# Editing a nanobody against a DUF2794 domain-containing protein

The starting design is a 117-residue nanobody that sits across a helical patch and neighboring strands of its target, a DUF2794 domain-containing protein. All structures and binding effects described here are computed predictions, with no measurements behind them.

Target sequence: MSIQDLSGAFNASQPQNAGKPGPVFFERKELELILRLYGQHVASGDWRDYAIDQLADAVAFNIFRRSNEAPLYRIEKRPSLARKQGAFAVFNQAGMILKRGRELGPVLAVLDKRRFDVL

Starting nanobody: DVQLVESGGGVVQPGGSLRLSCVASGYTSDILIMGWYRQAPGKEREKVAHIVLGGYTNYADSAKGRFTISRDESKNTVYLQMNSLRPEDTAAYYCRALLLYDQRHYWGQGTLVTVSS

Here is the predicted structure of the unmutated complex.
């Protein structure tokens, strides 16, 4: 017989991220956008794995082509920049910003299959 | 807290099949990604397969065509059907889950798969 954790008074279906000091989380809607994009690319085989980094003032979703290399892309939420150039950014493998903005959707668009569409 | 418990490991001959299960308990309401990783003696842990919210899957090259990951969300369970097993598949197999609640990975304790004559 196993005993389950009985601290069931928790109703933590979403992280708190309302600009207060403390851990930064992606909101549910933000993760849904990220995971939709990620899922399409892993299904095609372009992307192979991921990691999430939680920093004191940011959270990042890292995308890998190979597990022993630097991330191919990094999707970052940094709330301290929300009122400046925007909280959301995408970095390439060299660590250079490809796009920053206030809304995650437009920022993620830099990672859509735009190369295929251009051709 | 979330606890992941794997089962289904064992000893099997080459060419055989095994079905691994991983049951999640505790704070499981928002498991976003579940996957299987393995570690053979003296080697680094490697991804075998994962399944993303929405049903998208990805497999390591070594597993493609032989292994199938699936998920039963109503039971908070992920499966790995392993067919055509080879001696090089011998490893400890670990379940991993990403939760929305704290956006951390949780690992099971592992189940051993041995493929030998």
């Amino acid at each position: 017989m196993s005993i389950q954790d009985l601290s069931g008074a928790f109703n933590a279906s979403q992280p708190q991220n309302a600009g207060k000091p403390g851990p930064v989380f992606f909101e549910r809607k933000e993760l849904e956008l990220i995971l939709r994009l990620y899922g399409q690319h892993v299904a095609s085989g372009d992307w192979r794995d991921y990691a999430i980094d939680q920093l004191a003032d940011a959270v990042a979703f890292n995308i890998f082509r190979r597990s022993n290399e630097a991330p191919l892309y990094r999707i970052e939420k940094r709330p301290s920049l929300a009122r400046k150039q925007g909280a959301f950014a995408v970095f390439n493998q060299a660590g250079m910003i490809l796009k920053r903005g206030r809304e995650l959707g437009p920022v993620l668009a830099v990672l859509d299959k735009r190369r295929f569409d251009v051709l | 807290d979330v606890q992941l418990v794997e089962s289904g490991g064992g000893v099997v001959q080459p060419g055989g099949s095994l079905r691994l299960s991983c049951v999640a308990s505790g704070y499981t309401s928002d498991i976003l990604i579940m996957g299987w990783y393995r570690q053979a003696p003296g080697k680094e842990r490697e991804k075998v397969a994962h399944i993303v919210l929405g049903g998208y899957t990805n497999y390591a090259d070594s597993a493609k065509g032989r292994f199938t990951i699936s998920r039963d969300e109503s039971k908070n369970t992920v499966y790995l059907q392993m067919n055509s097993l080879r001696p090089e598949d011998t490893a400890a197999y670990y379940c991993r889950a990403l939760l929305l609640y704290d956006q951390r990975h949780y690992w099971g304790q592992g189940t051993l798969v041995t493929v030998s004559s």

Numbering is sequential along each chain, with no antibody scheme applied.

The binder's CDR1 rests against the target's L31 and L35, with binder D30 forming a salt bridge to R28. CDR2 covers the target helix from L35 to A43. CDR3 reaches the target's F25, F26, Y50 and I52, while binder R96 pairs with D49. The framework adds polar contacts to the target's R48 and D49.

Each variant is built on the running best and compared with it.

## Y27D and D30N

Changing Y to D at position 27 and D to N at position 30, both in CDR1, ranks lower. Position 27 has no steady target contact either way. Neutral N30 only grazes the target's R28, so the salt bridge is gone, though the paired edits leave the cause uncertain.

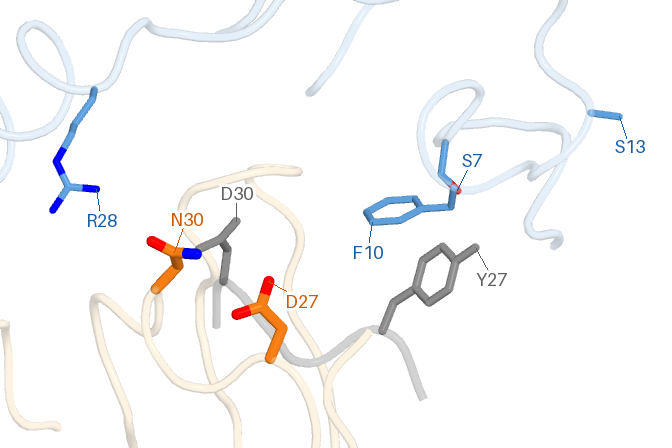
D30N and Y27D with target S7, F10, S13 and R28; old side chains are gray, new ones orange and target residues blue. The close-ups each come from a single predicted structure, whose polar contacts are dashed; only those that persist from model to model count as bonds in the text.

## D30M and R104K

With D to M at position 30 and R to K at position 104, the ranking is about unchanged, and the starting design stays. M30 also gives up the bridge to target R28, which suggests that bridge is dispensable. In CDR3, K104 merely brushes target Q54, as the arginine did.

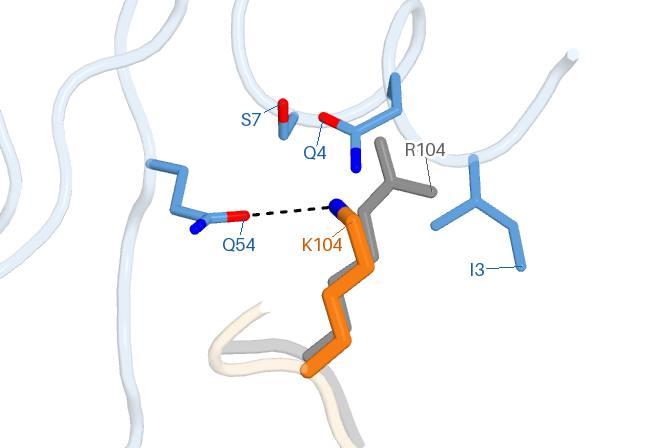
R104K with target I3, Q4, S7 and Q54.

## G26L and I33M

The modelled interface deteriorates with G to L at position 26 and I to M at position 33. Position 26 stays clear of the target. The longer, more flexible M33 keeps target Y50 but trades L35 for Y38, and binder L100 loses target L31.

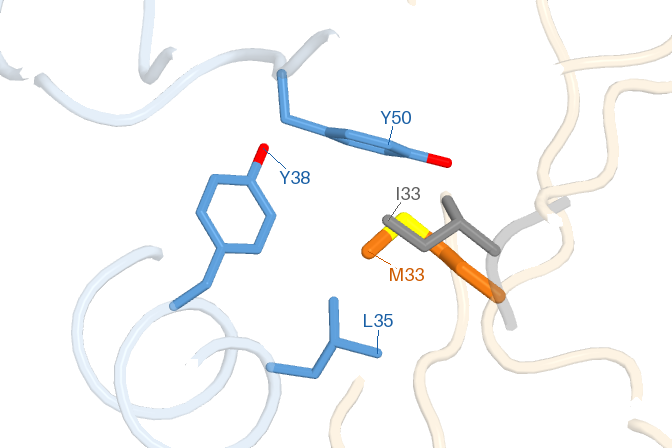
I33M with target L35, Y38 and Y50.

## Y56L and D102L

Y to L at position 56 and D to L at position 102 give a lower-ranking variant. In CDR2, the tyrosine lay across target G39, Q40 and A43, whereas leucine reaches only G39. A broad ring may better suit a helix face left open by glycine and alanine. Position 102 exchanges its backbone hydrogen bond to target Q54 for contact with F25, and the pose shifts.

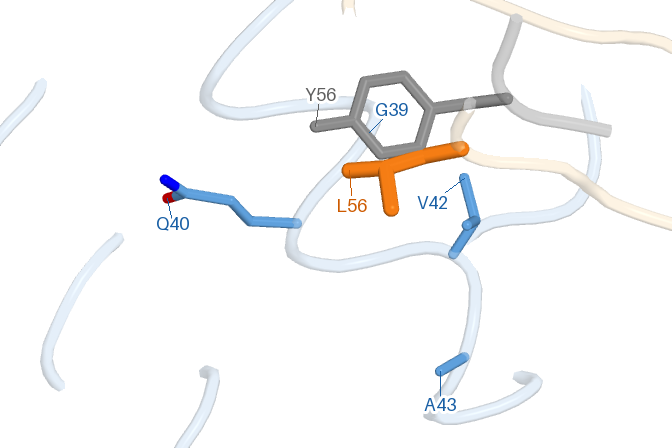
Y56L with target G39, Q40, V42 and A43.

## L100Q and Y101R

L to Q at position 100 and Y to R at position 101 improve the modelled interface. The contacts do not explain why. Q100 stays against target R28 but loses L31, position 101 still only skims target F25, and binder D30 loses its salt bridge. Both CDR3 edits enter the running best.

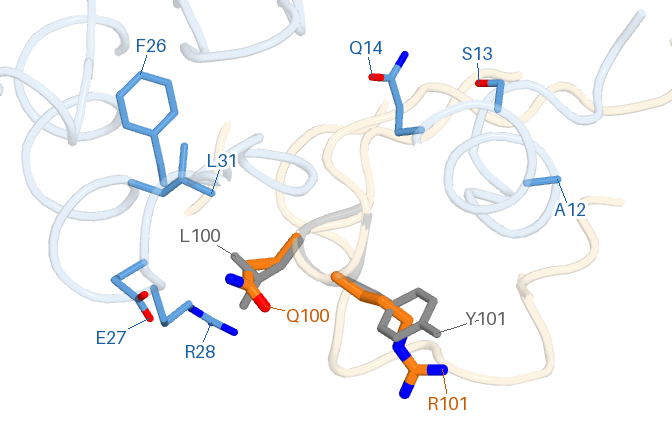
L100Q and Y101R with target F26, E27, R28 and L31.

## H50F and L98V

H to F at position 50 with L to V at position 98 ranks far lower. Phenylalanine touches target Y38 and Y50 but cannot replace histidine's hydrogen bond to Y38. The shorter V98 hardly reaches target Y50 and I52, which leucine covered. The pose shifts, and either loss could be responsible.

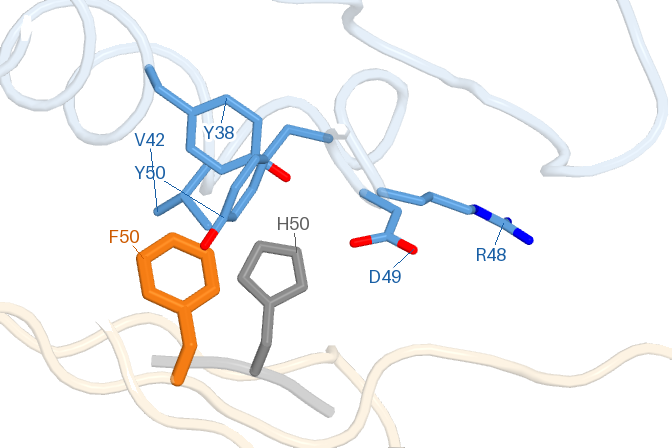
H50F with target Y38, V42, R48, D49 and Y50.

## Y56F and L98Y

After Y to F at position 56 and L to Y at position 98, the design is less likely to bind, by the model. F56 keeps the tyrosine's contacts. Y98 retains target I52 but loses Y50, and binder D102 loses its bond to target Q54. This points tentatively to position 98, where leucine may fit better than a rigid ring.

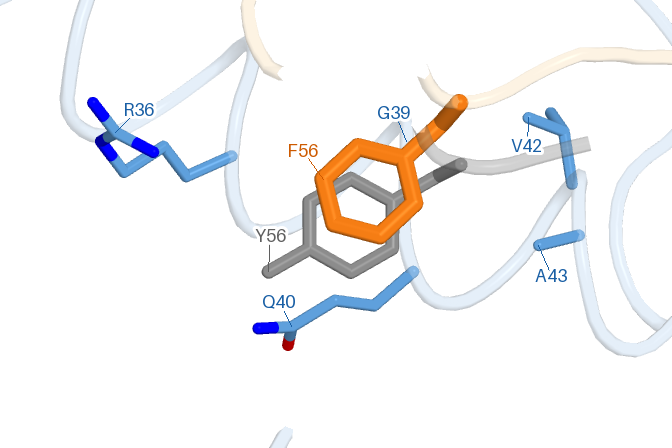
Y56F with target R36, G39, Q40, V42 and A43.

## S29Q and V52A

The modelled interface deteriorates sharply with S to Q at position 29 and V to A at position 52. Position 29 remains at the fringe of target R28. Valine sat against target L35 and Y38, while alanine makes no steady contact, probably leaving a gap. The pose moves, and binder N58 loses its hydrogen bond to the target's V42 backbone.

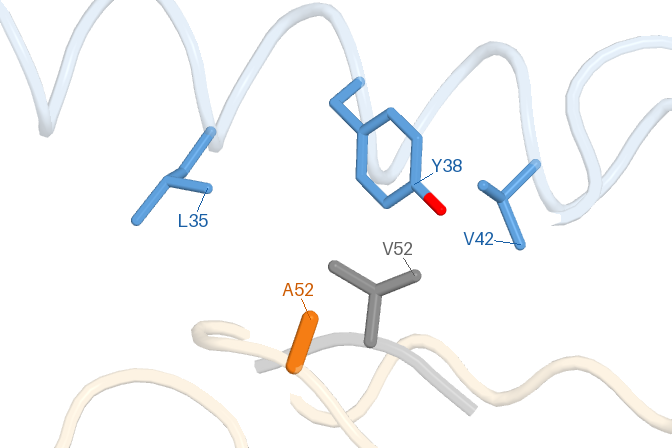
V52A with target L35, Y38 and V42.

## Y56N and D102L

Combining Y to N at position 56 with D to L at position 102 ranks lower. N56 hydrogen-bonds to the target's G39 backbone and keeps A43, but lets go of Q40. Position 102 loses its backbone bond to target Q54, and binder R96 and H105 lose theirs to target Y50. The new bond apparently does not make up for these losses.

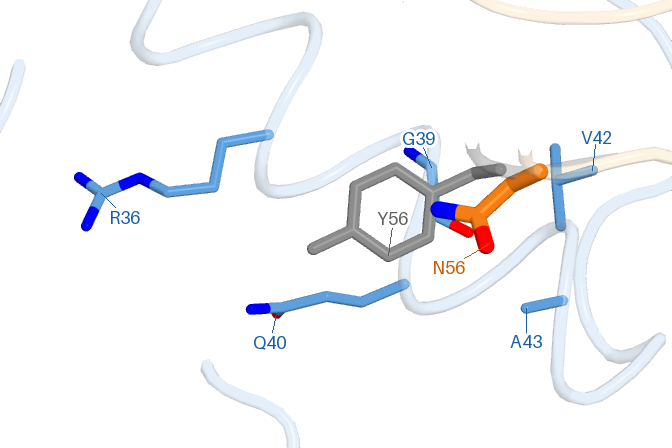
Y56N with target R36, G39, Q40, V42 and A43.

## L32P and Q100F

L to P at position 32 and Q to F at position 100 make binding more likely, by the model. Compact P32 keeps target L35 while releasing R28 and L31. F100 extends beyond glutamine's contact with target R28 to L31 and E32, so its ring may fill the room that proline frees. Binder D30 regains its salt bridge, and binder L53 meets target L35. Both edits carry forward.

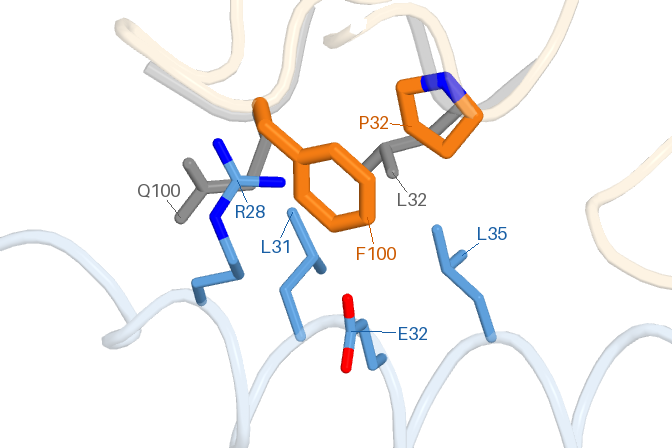
Q100F and L32P with target R28, L31, E32 and L35, the old binder laid onto the new pose.

## V52F and H105Q

V to F at position 52 plus H to Q at position 105 ranks much lower. F52 touches target Y38 and G39 as valine did, but its bulk may push the binder away: the pose shifts, and binder H50 and N58 lose their hydrogen bonds to the target helix. Q105 stays against target Y50 without histidine's hydrogen bond.

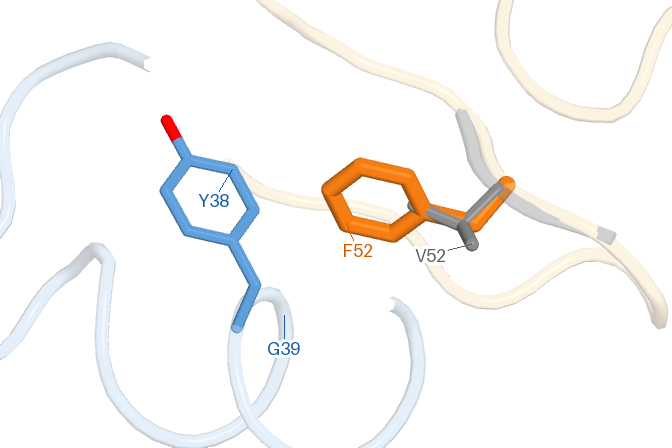
V52F with target Y38 and G39, the old binder laid onto the new pose.

## P32W and T57F

P to W at position 32 and T to F at position 57 leave the design far less likely to bind, by the model. Tryptophan adds target R28 and E32 to proline's contact with L35, but binder L53 loses E32 and L35, suggesting crowding. Position 57 remains marginal to target V42 and A43.

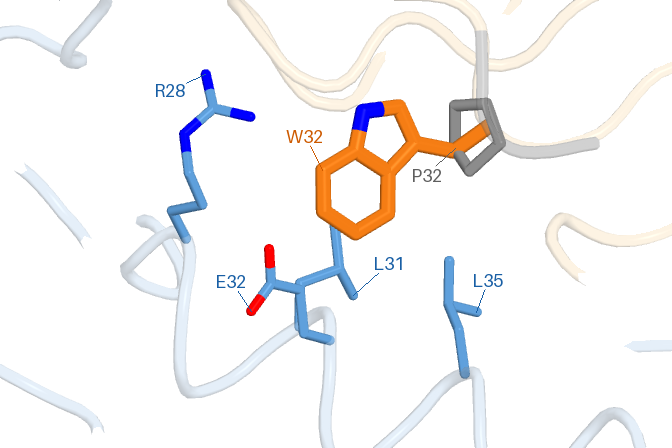
P32W with target R28, L31, E32 and L35.

## G55V and H105T

G to V at position 55 with H to T at position 105 ranks higher. Position 55 has no steady target contact before or after, and T105 gives up histidine's hydrogen bond and close contact with target Y50. Elsewhere, binder I33 gains target Y38, and binder Y37 hydrogen-bonds to target D49. Any benefit seems indirect, and both edits join the running best.

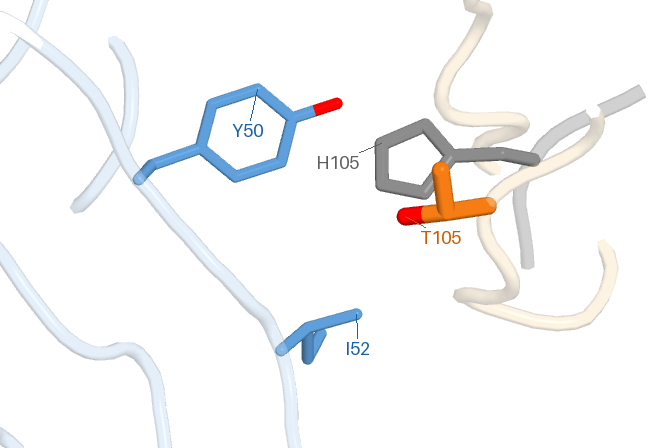
H105T with target Y50 and I52.

## N58W and T105I

With N to W at position 58 and T to I at position 105, the modelled interface deteriorates. W58 rests against target V42 and R48, and I105 reaches target Y50 and A51. However, asparagine's hydrogen bond to the target's V42 backbone disappears, as does binder H50's bond to target Y38. These bonds may matter more than added bulk.

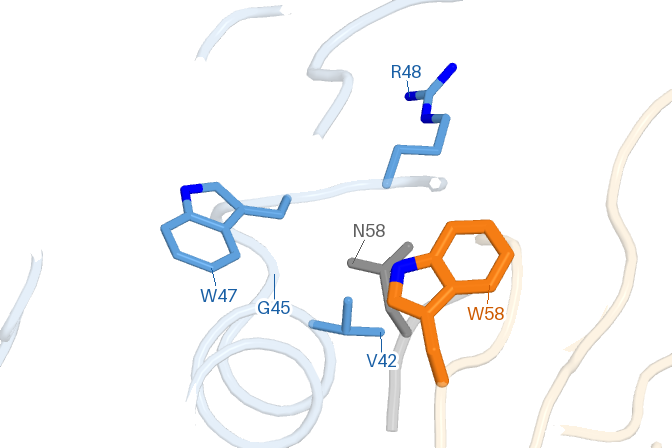
N58W with target V42, G45, W47 and R48.

## H50L and R96D

The variant with H to L at position 50 and R to D at position 96 ranks lower. Leucine touches target Y38 and V42 but cannot hydrogen-bond. R96 paired with target D49 and bonded to the Y50 backbone. Aspartate does neither, and its negative charge is a poor match for D49.

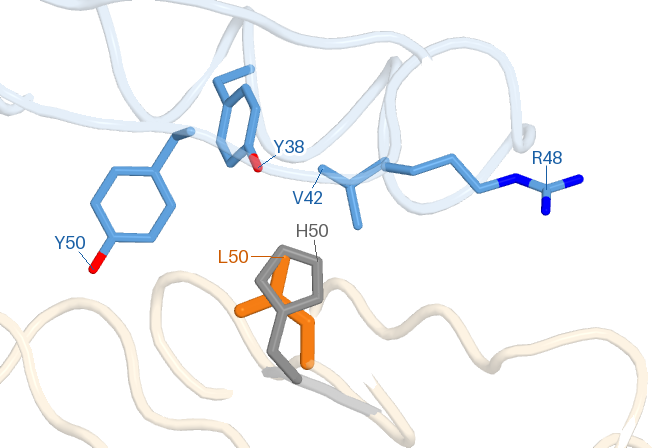
H50L with target Y38, V42, R48 and Y50, the old binder laid onto the new pose.

## V52E and N58Q

Binding becomes less likely, by the model, with V to E at position 52 and N to Q at position 58. E52 bonds to the target's G39 backbone but brings charge where valine lay against Y38. The longer Q58 bonds to the target's W47 backbone instead of V42's, and binder H50 loses its bond to target Y38.

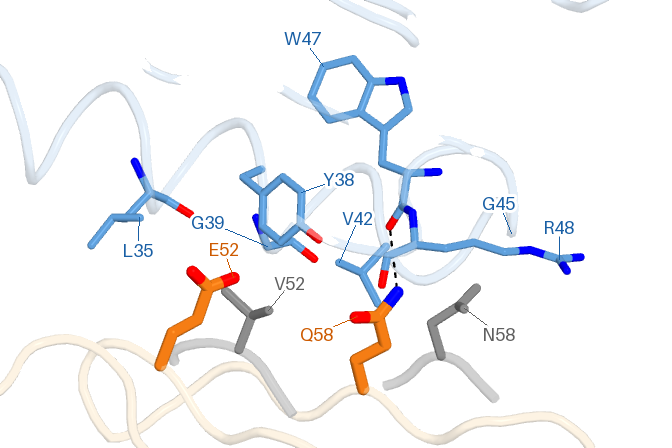
N58Q and V52E with target Y38, G39, V42, W47 and R48.

## Y56K and N58L

Y to K at position 56 and N to L at position 58 lower the ranking. Lysine keeps target G39 and A43 but misses Q40. Leucine touches target V42 and R48, yet lacks the amide that bonded to V42's backbone. Binder K47 gains a salt bridge to target D49, evidently without compensating.

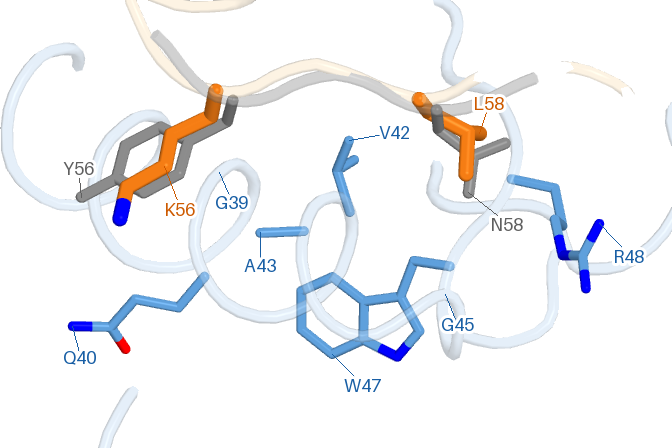
N58L and Y56K with target G39, Q40, V42, A43 and R48.

## I33M and Q103E

The modelled interface deteriorates with I to M at position 33 and Q to E at position 103. M33 adds target F61 to isoleucine's contacts. E103 preserves glutamine's contacts with target F25, F26 and L31, but puts charge in a hydrophobic setting. Binder H50 and D102 lose their hydrogen bonds, and neither edit can be singled out.

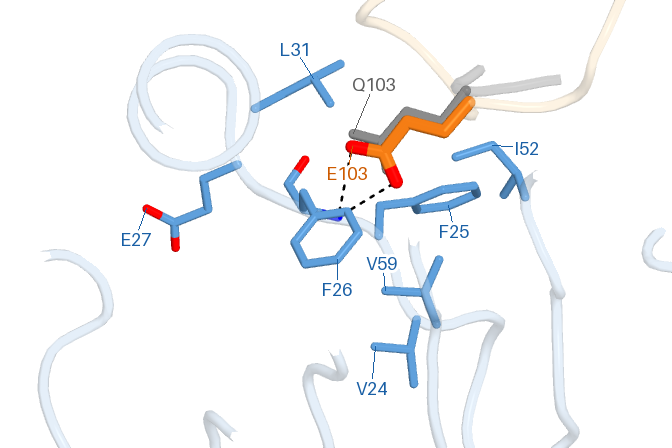
Q103E with target F25, F26, L31 and I52.

## The final design

The best design overall carries P32, V55, F100, R101 and T105. It ranks far higher than the start, and its interface is predicted with confidence.

Final nanobody: DVQLVESGGGVVQPGGSLRLSCVASGYTSDIPIMGWYRQAPGKEREKVAHIVLGVYTNYADSAKGRFTISRDESKNTVYLQMNSLRPEDTAAYYCRALLFRDQRTYWGQGTLVTVSS

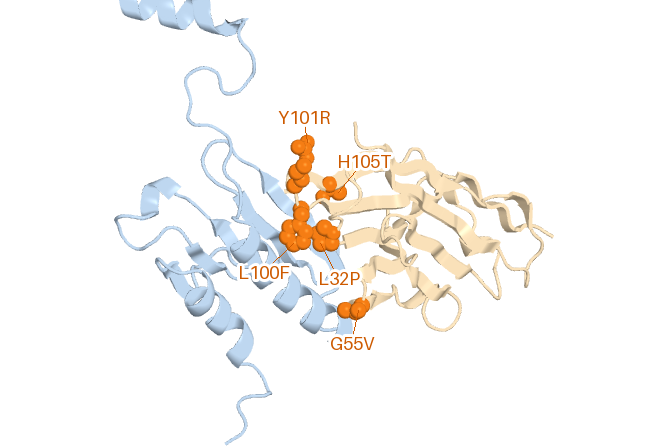
The final complex, with the target pale blue, the binder pale orange and side chains that differ from the start as orange spheres.

## What this target wants

Because edits came in pairs, these preferences are inferences. Along the target's helical patch, the predictions favor compact P32 together with aromatic F100, and moderately sized hydrophobic I33 and V52 on the binder. Binder Y56 supplies a broad ring over target G39, Q40 and A43.

The predictions also favor keeping polar anchors: binder H50 to target Y38, N58 to the V42 backbone, and positive R96 to D49. Binder L98 suits target Y50 and I52, and neutral Q103 suits the patch around F25 and F26. The bridge from binder D30 and a hydrogen bond from position 105 look optional.

On the binder, the predictions argue against tryptophan at 32, shrinking, enlarging or charging 52, reversing the charge at 96, and trading the hydrogen bonds at 50 and 58 for hydrophobic bulk.